A tyrosine sits on a helix of the target, a bacterial SRPBCC domain-containing protein, with glutamates nearby and a methionine-bearing loop alongside. This surface is the site for a 94-residue minibinder. All structures and binding outcomes here are computed, and none is measured.

Target sequence: MNEAVKDELLMNIDQTVEIKAAPEKVFEGLITHLCYMEGEPGKPGLKLKLERKPGGRWYRDLGNDSGHLWGFVQSIKPPTLLEIFGPMMISNPVATHLIVRLAPTPTGTKLVFKNEVFGPVPEEYKDEMKEGMGKGWRQMLDALKRELES

Starting binder: FFFIFFFFLDPAYQYLLRLVRRGEGRNPRRREQARRLRRARGDGRSGLETILEIIEELLDEYEDDDELRRVLRFARRQVRYWLEILDDDDDDRS

Modelled complex:
Amino acid sequence: MNEAVKDELLMNIDQTVEIKAAPEKVFEGLITHLCYMEGEPGKPGLKLKLERKPGGRWYRDLGNDSGHLWGFVQSIKPPTLLEIFGPMMISNPVATHLIVRLAPTPTGTKLVFKNEVFGPVPEEYKDEMKEGMGKGWRQMLDALKRELES
Amino acid sequence: FFFIFFFFLDPAYQYLLRLVRRGEGRNPRRREQARRLRRARGDGRSGLETILEIIEELLDEYEDDDELRRVLRFARRQVRYWLEILDDDDDDRS
């Protein structure tokens, strides 16, 4: 049995971006973008909270003891590491792992973004899901880059 | 730009459009479903409701295809979840 069959339960979204800003500014901007997901034009986006500590929640607070848990901070070491594990906005029985590493470069910061989805995603749906998630993360990282370099 | 649409809604839309387009030339129902899907894209809550209706129609039509039904139920669960989230957002205190 080869490893490819066992990896059917795992999807990967990997992104890299160079940003002409110090790692501290990139780290703060990243968290800002993780706490506000843009919505449709003319509609409000999604506001989240992130508790910056191991075991801290990344979640939507809807008031009245209501909300959604997107995950827990698994690791955090400002300004170089943020790692979160949880379901995000997926209601099917899957889990996600998000890890972001920042490294200084001569002109700024190299951001390496990895998002894994583990669980029984139908094969016929995986390509669409991977493409959609990839576009969403790419747009967020490009927006962060534009904001910090302007 | 619209992160939530790309992340979750567009995958369900794209999958369904491909499915119904395979029968579009031979099946008037698929042509009608395809037209509804194209109108639903990016149409917020109303678009999600249309997508859900089409999923339910397809589930009724493919009673004996267990694999296709598994994919359709996966998409349905996600769309239903998003309909709950968008309502909760609209009802939140500012």
């Amino acid at each position: 049995m080869n490893e490819a069959v066992k990896d059917e339960l795992l999807m990967n979204i990997d992104q890299t971006v160079e940003i002409k800003a110090a790692p501290e500014k990139v780290f703060e901007g990243l968290i800002t973008h993780l706490c506000y997901m843009e919505g449709e034009p003319g509609k409000p986006g999604l506001k989240l909270k992130l508790e910056r500590k191991p075991g801290g929640r990344w979640y939507r607070d809807l008031g009245n003891d209501s909300g959604h848990l997107w995950g827990f901070v698994q690791s955090i070491k400002p300004p170089t590491l943020l790692e979160i594990f949880g379901p995000m906005m997926i209601s099917n029985p899957v889990a996600t792992h998000l890890i972001v590493r920042l490294a200084p470069t001569p002109t700024g910061t190299k951001l390496v973004f990895k998002n894994e989805v583990f669980g029984p995603v139908p094969e016929e749906y995986k390509d669409e899901m991977k493409e959609g998630m990839g576009k969403g993360w790419r747009q967020m990282l490009d927006a962060l880059k534009r904001e910090l370099e302007s | 730009f619209f992160f939530i649409f790309f992340f979750f809604l567009d995958p369900a839309y794209q999958y369904l459009l491909r499915l119904v387009r395979r029968g579009e030339g031979r099946n008037p129902r698929r042509r009608e479903q395809a037209r509804r899907l194209r109108r639903a894209r990016g149409d917020g809550r109303s678009g999600l409701e249309t997508i859900l209706e089409i999923i339910e129609e397809l589930l009724d039509e493919y009673e004996d295809d267990d694999e296709l039904r598994r994919v359709l139920r996966f998409a349905r669960r996600q769309v239903r979840y998003w309909l709950e989230i968008l309502d909760d957002d609209d009802d939140d205190r500012s």

That tyrosine, target Y125, meets both helix 1 and helix 4 of the binder. Every mutation is in the binder, and each trial is compared with the baseline, the best design so far.

Q: Y15 in helix 1 lies against target E124 and Y125, I85 in helix 4 touches target H68, and loop residue D92 has no steady partner. What do Y15W, I85K and D92S do together?

A: Predicted binding is reduced, and the baseline stays. The variant cannot be placed reliably on the target, so contacts cannot show which mutation is responsible.

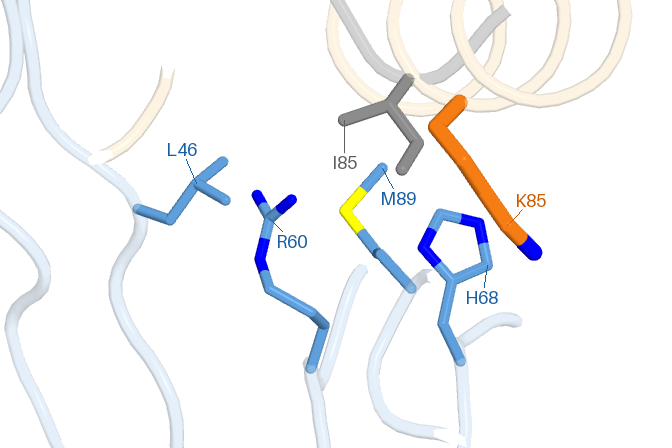
I85K is shown near target H68 and M89, with the old side chain gray, the new one orange and target residues blue. Each close-up shows one of several predicted models, with close polar atoms joined by dashes; only those that persist from model to model count as bonds in the text.

Q: Y81 in helix 4 rests on target M89 and S91. What follows from Y81M?

A: The mutation is predicted to be neutral and is not kept. Methionine holds on to target S91 but loses M89, suggesting that the ring is dispensable here.

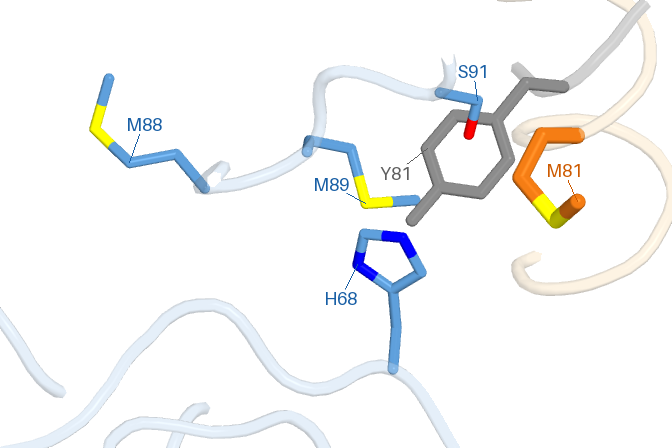
Y81M is shown beside target M89 and S91.

Q: Q78 in helix 4 hydrogen-bonds to the backbone of target M89 and S91. How does Q78D fare?

A: Predicted binding is improved, and Q78D joins the baseline. Aspartate touches target I90 and hydrogen-bonds to the backbone of S91 and N92, as well as the N92 side chain. A short carboxylate probably suits the hydrogen-bond donors along this loop.

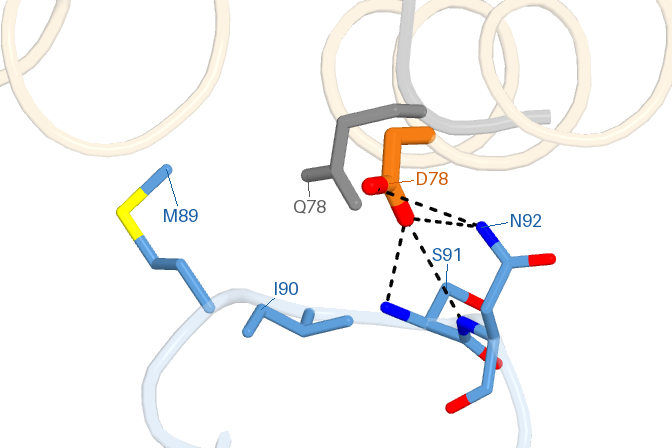
Q78D is shown with target M89, I90, S91 and N92.

Q: Binder D78 now engages target I90, S91 and N92. What if D78E lengthens it by one carbon?

A: This is predicted to be deleterious, so aspartate stays. Glutamate keeps the same hydrogen bonds, so these do not explain the loss. Contacts change at distant binder F3 and F6, and the extra length may nudge the whole binder.

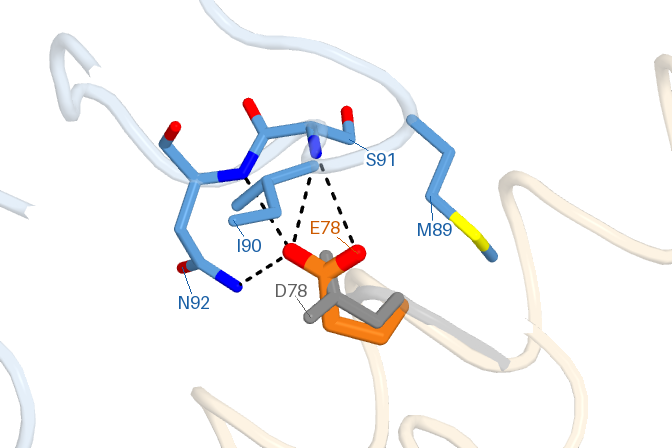
D78E is shown against the target loop from M89 to N92.

Q: In the binder's opening loop, F2 grazes target G39 and E40, while F3 contacts target M37, E38, G136 and M140. F74 in helix 4 nestles among target N92, V121, P122, Y125 and M129. What comes of F2Y, F3L and F74Y?

A: Together they reduce predicted binding and are dropped. Y2 only brushes target Q139, L3 retains target M37 and G136, and Y74 loses target V121, M129 and a backbone hydrogen bond to N92. Thinner packing is a plausible cause, though no single mutation can be blamed.

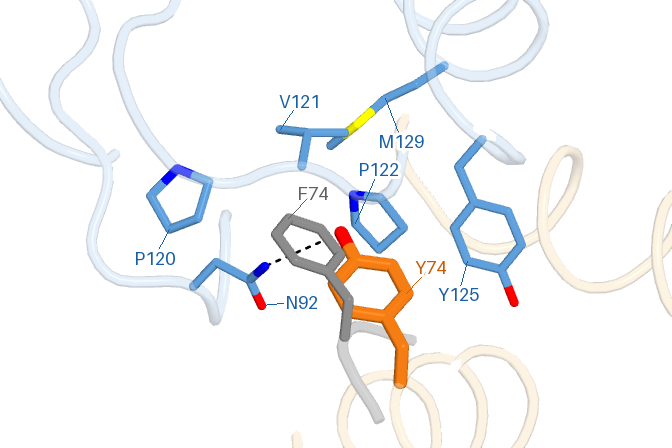
F74Y is shown among target N92, V121, P122, Y125 and M129.

Q: In helix 1, F7 contacts target M133, G136 and W137, Y15 contacts target E124, Y125 and E128, and R18 forms a salt bridge with that same E128. What is the effect of F7I, Y15R and R18Y?

A: Predicted binding is greatly reduced, and the baseline stands. No dependable bound arrangement emerges. Giving up two aromatic contacts and a salt bridge at once may be too much, but their shares cannot be separated.

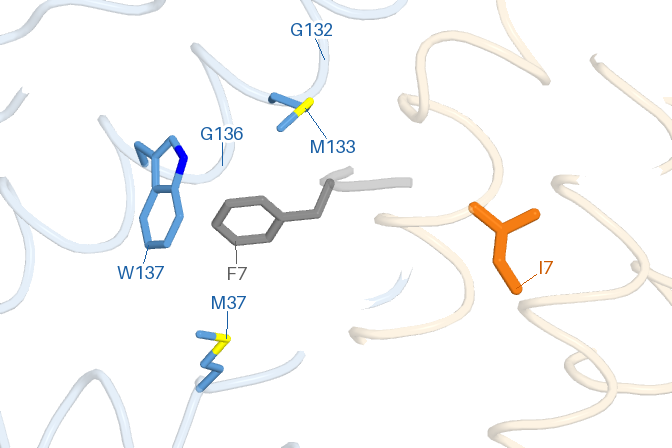
F7I, overlaid on the earlier design's pose, is shown near target M133, G136 and W137.

Q: A12 in helix 1 meets target Y125 through a backbone hydrogen bond. What does A12I do?

A: It is predicted to be beneficial and is carried forward. Isoleucine preserves the hydrogen bond and adds packing against target Y125, probably covering ring surface that alanine cannot reach.

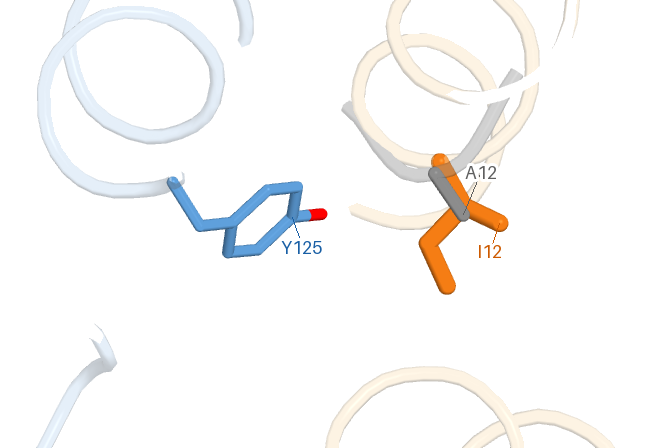
A12I is shown next to target Y125.

Q: In this baseline, F2 skims target G39 and P44, F7 contacts target M37, M88, M133, G136 and W137, and Q14 in helix 1 just reaches target E128. What happens with F2S, F7M and Q14R?

A: Predicted binding is improved, and all three enter the baseline. S2 makes only glancing contacts, and M7 retains target M133, G136 and W137. R14 forms salt bridges with target E128 and E131 and hydrogen-bonds to the E128 backbone, though it also nears the positive K135. The charge pairing may drive the gain, but it is not tested alone.

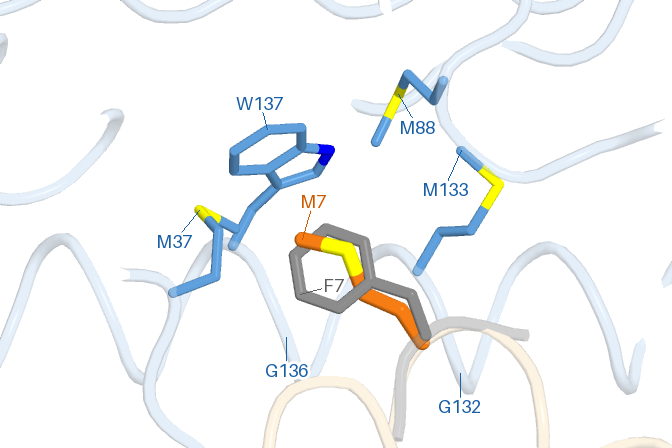
F7M is shown with target M37, M88, M133, G136 and W137.

Q: Binder F74 still sits among target N92, V121, P122, Y125 and M129. What does F74Y do by itself?

A: The mutation is predicted to be strongly deleterious, and phenylalanine stays. Tyrosine loses target M129 and the binder shifts, breaking the hydrogen bond from I12 to target Y125. This largely nonpolar hollow seems unable to accommodate the added hydroxyl.

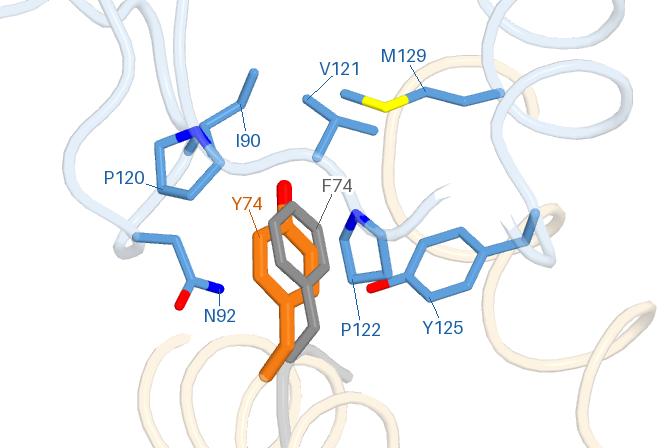
F74Y is shown with target I90, N92, V121, P122, Y125 and M129.

Q: E67 in helix 4 lies close to another negative charge, target E124. How does E67K compare?

A: Predicted binding is essentially unchanged, so the baseline keeps E67. Lysine touches target E124 without forming a salt bridge. Water may screen the original repulsion, leaving little to gain.

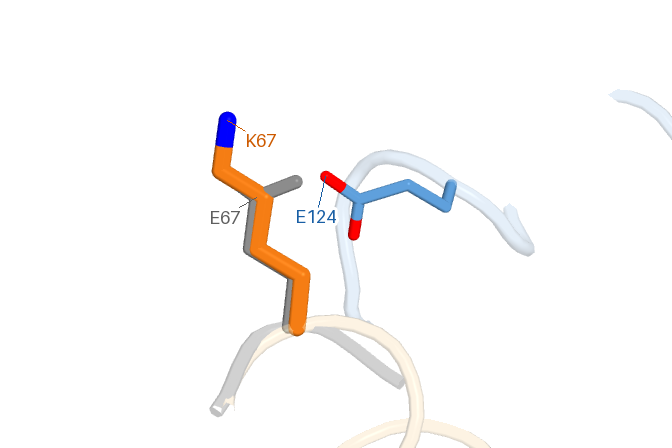
E67K is shown opposite target E124.

Q: R93, in the binder's tail, has no lasting contact with the target. What results from R93A?

A: It is predicted to be neutral and is not adopted. Alanine finds no partner either, as expected for a position outside the interface.

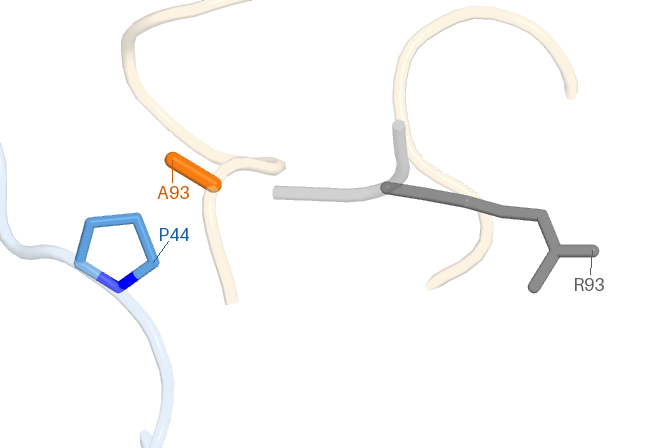
R93A is shown with target P44, the old binder overlaid on the new pose.

Q: Binder I85 leans on target H68. What about I85R?

A: Predicted binding is sharply reduced, and isoleucine remains. Arginine still touches target H68, but nearby binder Y81 loses target M89. The contacts hardly account for so large a drop. A positive charge may be unwelcome here, which would also fit the earlier trial containing I85K.

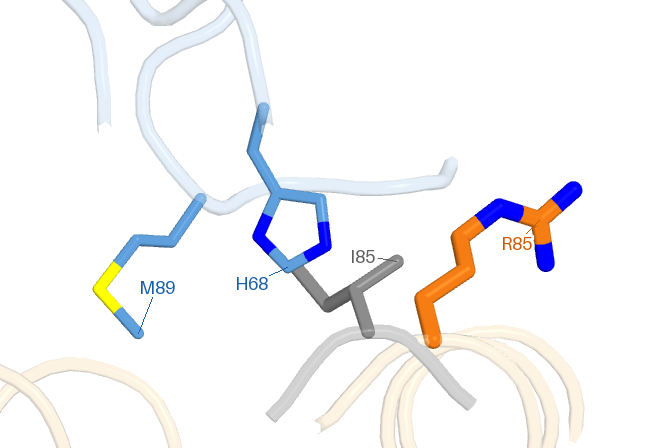
I85R is shown beside target H68 and M89.

Q: Binder D78 touches target I90 and hydrogen-bonds to S91 and N92. What happens when D78N keeps its size but removes its charge?

A: The swap is predicted to be deleterious and is set aside. Asparagine loses target I90 and the bond to the N92 backbone, and binder R14 loses its salt bridges. An amide replaces one accepting oxygen with a donor, so this loop appears to favor both the charge and the length of aspartate.

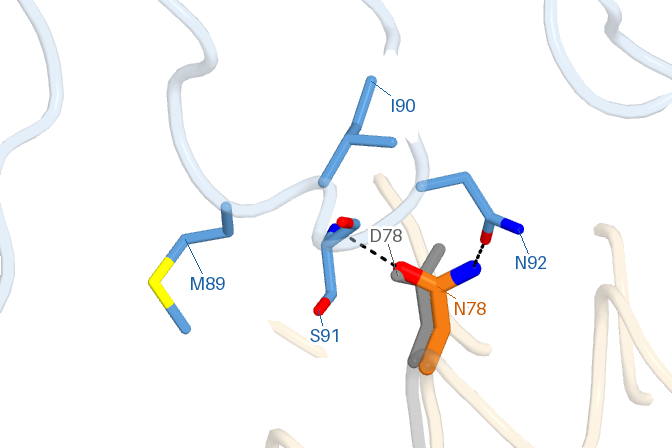
D78N is shown facing target I90, S91 and N92.

Q: Along helix 4, E67 is near target E124, F74 fills the hollow by target P122 and Y125, and R77 lies on target S91 and N92, hydrogen-bonding to the S91 backbone. How do E67R, F74L and R77E fare together?

A: They are predicted to be highly deleterious, and none is kept. R67 gains a salt bridge with target E124, but L74 touches only target P122, and E77 has no steady partner. The losses at 74 and 77 likely outweigh the new pair, in unknown proportions.

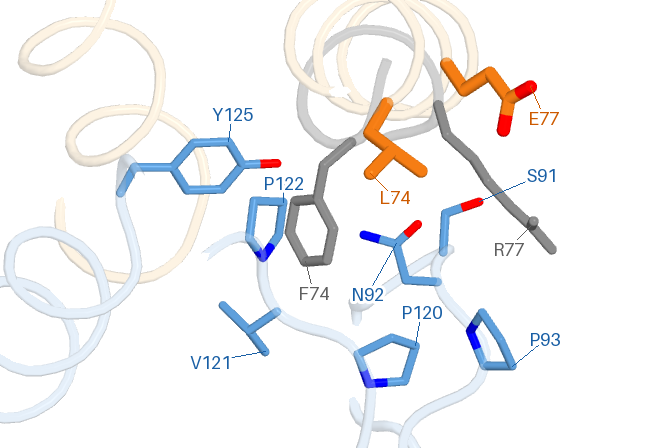
F74L and R77E are shown with target S91, N92, P122 and Y125.

Q: F6 in helix 1 lies against target K135 and Q139. What does F6Y bring?

A: Predicted binding is about unchanged, and the baseline retains F6. Tyrosine keeps target Q139 and trades K135 for G39 and E40, apparently an even exchange.

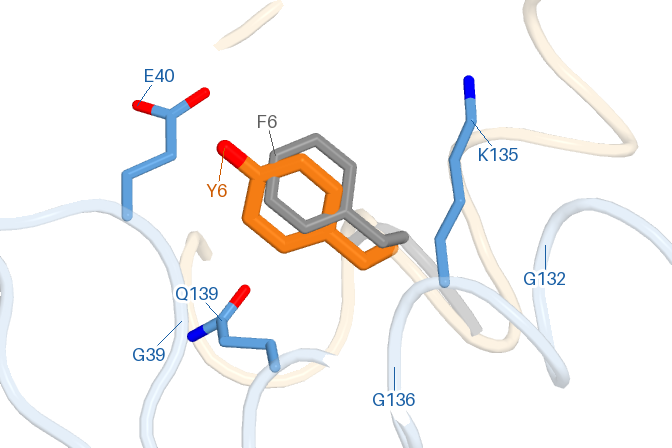
F6Y is shown among target G39, E40, K135 and Q139.

The best design overall carries F2S, F7M, A12I, Q14R and Q78D. Its predicted binding is greatly improved over the start, and its interface is modelled with confidence.

Final binder: FSFIFFMFLDPIYRYLLRLVRRGEGRNPRRREQARRLRRARGDGRSGLETILEIIEELLDEYEDDDELRRVLRFARRDVRYWLEILDDDDDDRS

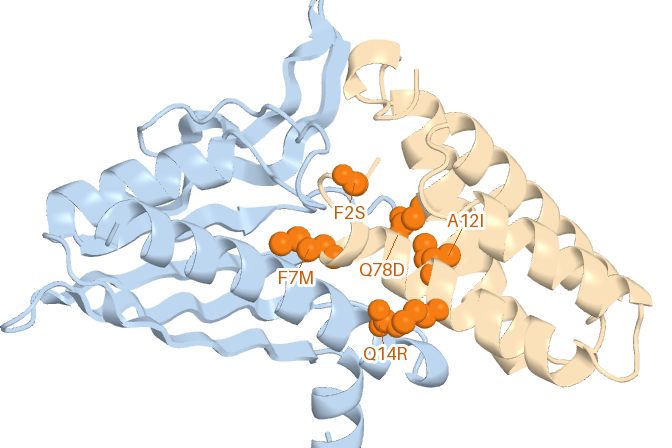
The final complex is shown with the target pale blue, the binder pale orange and the side chains that differ from the start as orange spheres.

On binder helix 4, the predictions favor aspartate at 78 for the target loop around S91 and N92, phenylalanine at 74 for the hollow beside target Y125, and nonpolar isoleucine at 85 against target H68. On helix 1, they favor a hydrophobic side chain such as isoleucine at 12, covering target Y125. Methionine at 7, arginines at 14 and 18 facing the target's glutamates, and arginine at 77 also belong to the best design, though they are tested only in groups.

Binder positions 6, 67, 81 and 93 tolerate the single mutations tried, with no predicted gain. The predictions argue against a longer or uncharged residue at 78, a positive charge at 85, and a hydroxyl or, less certainly, a smaller side chain at 74.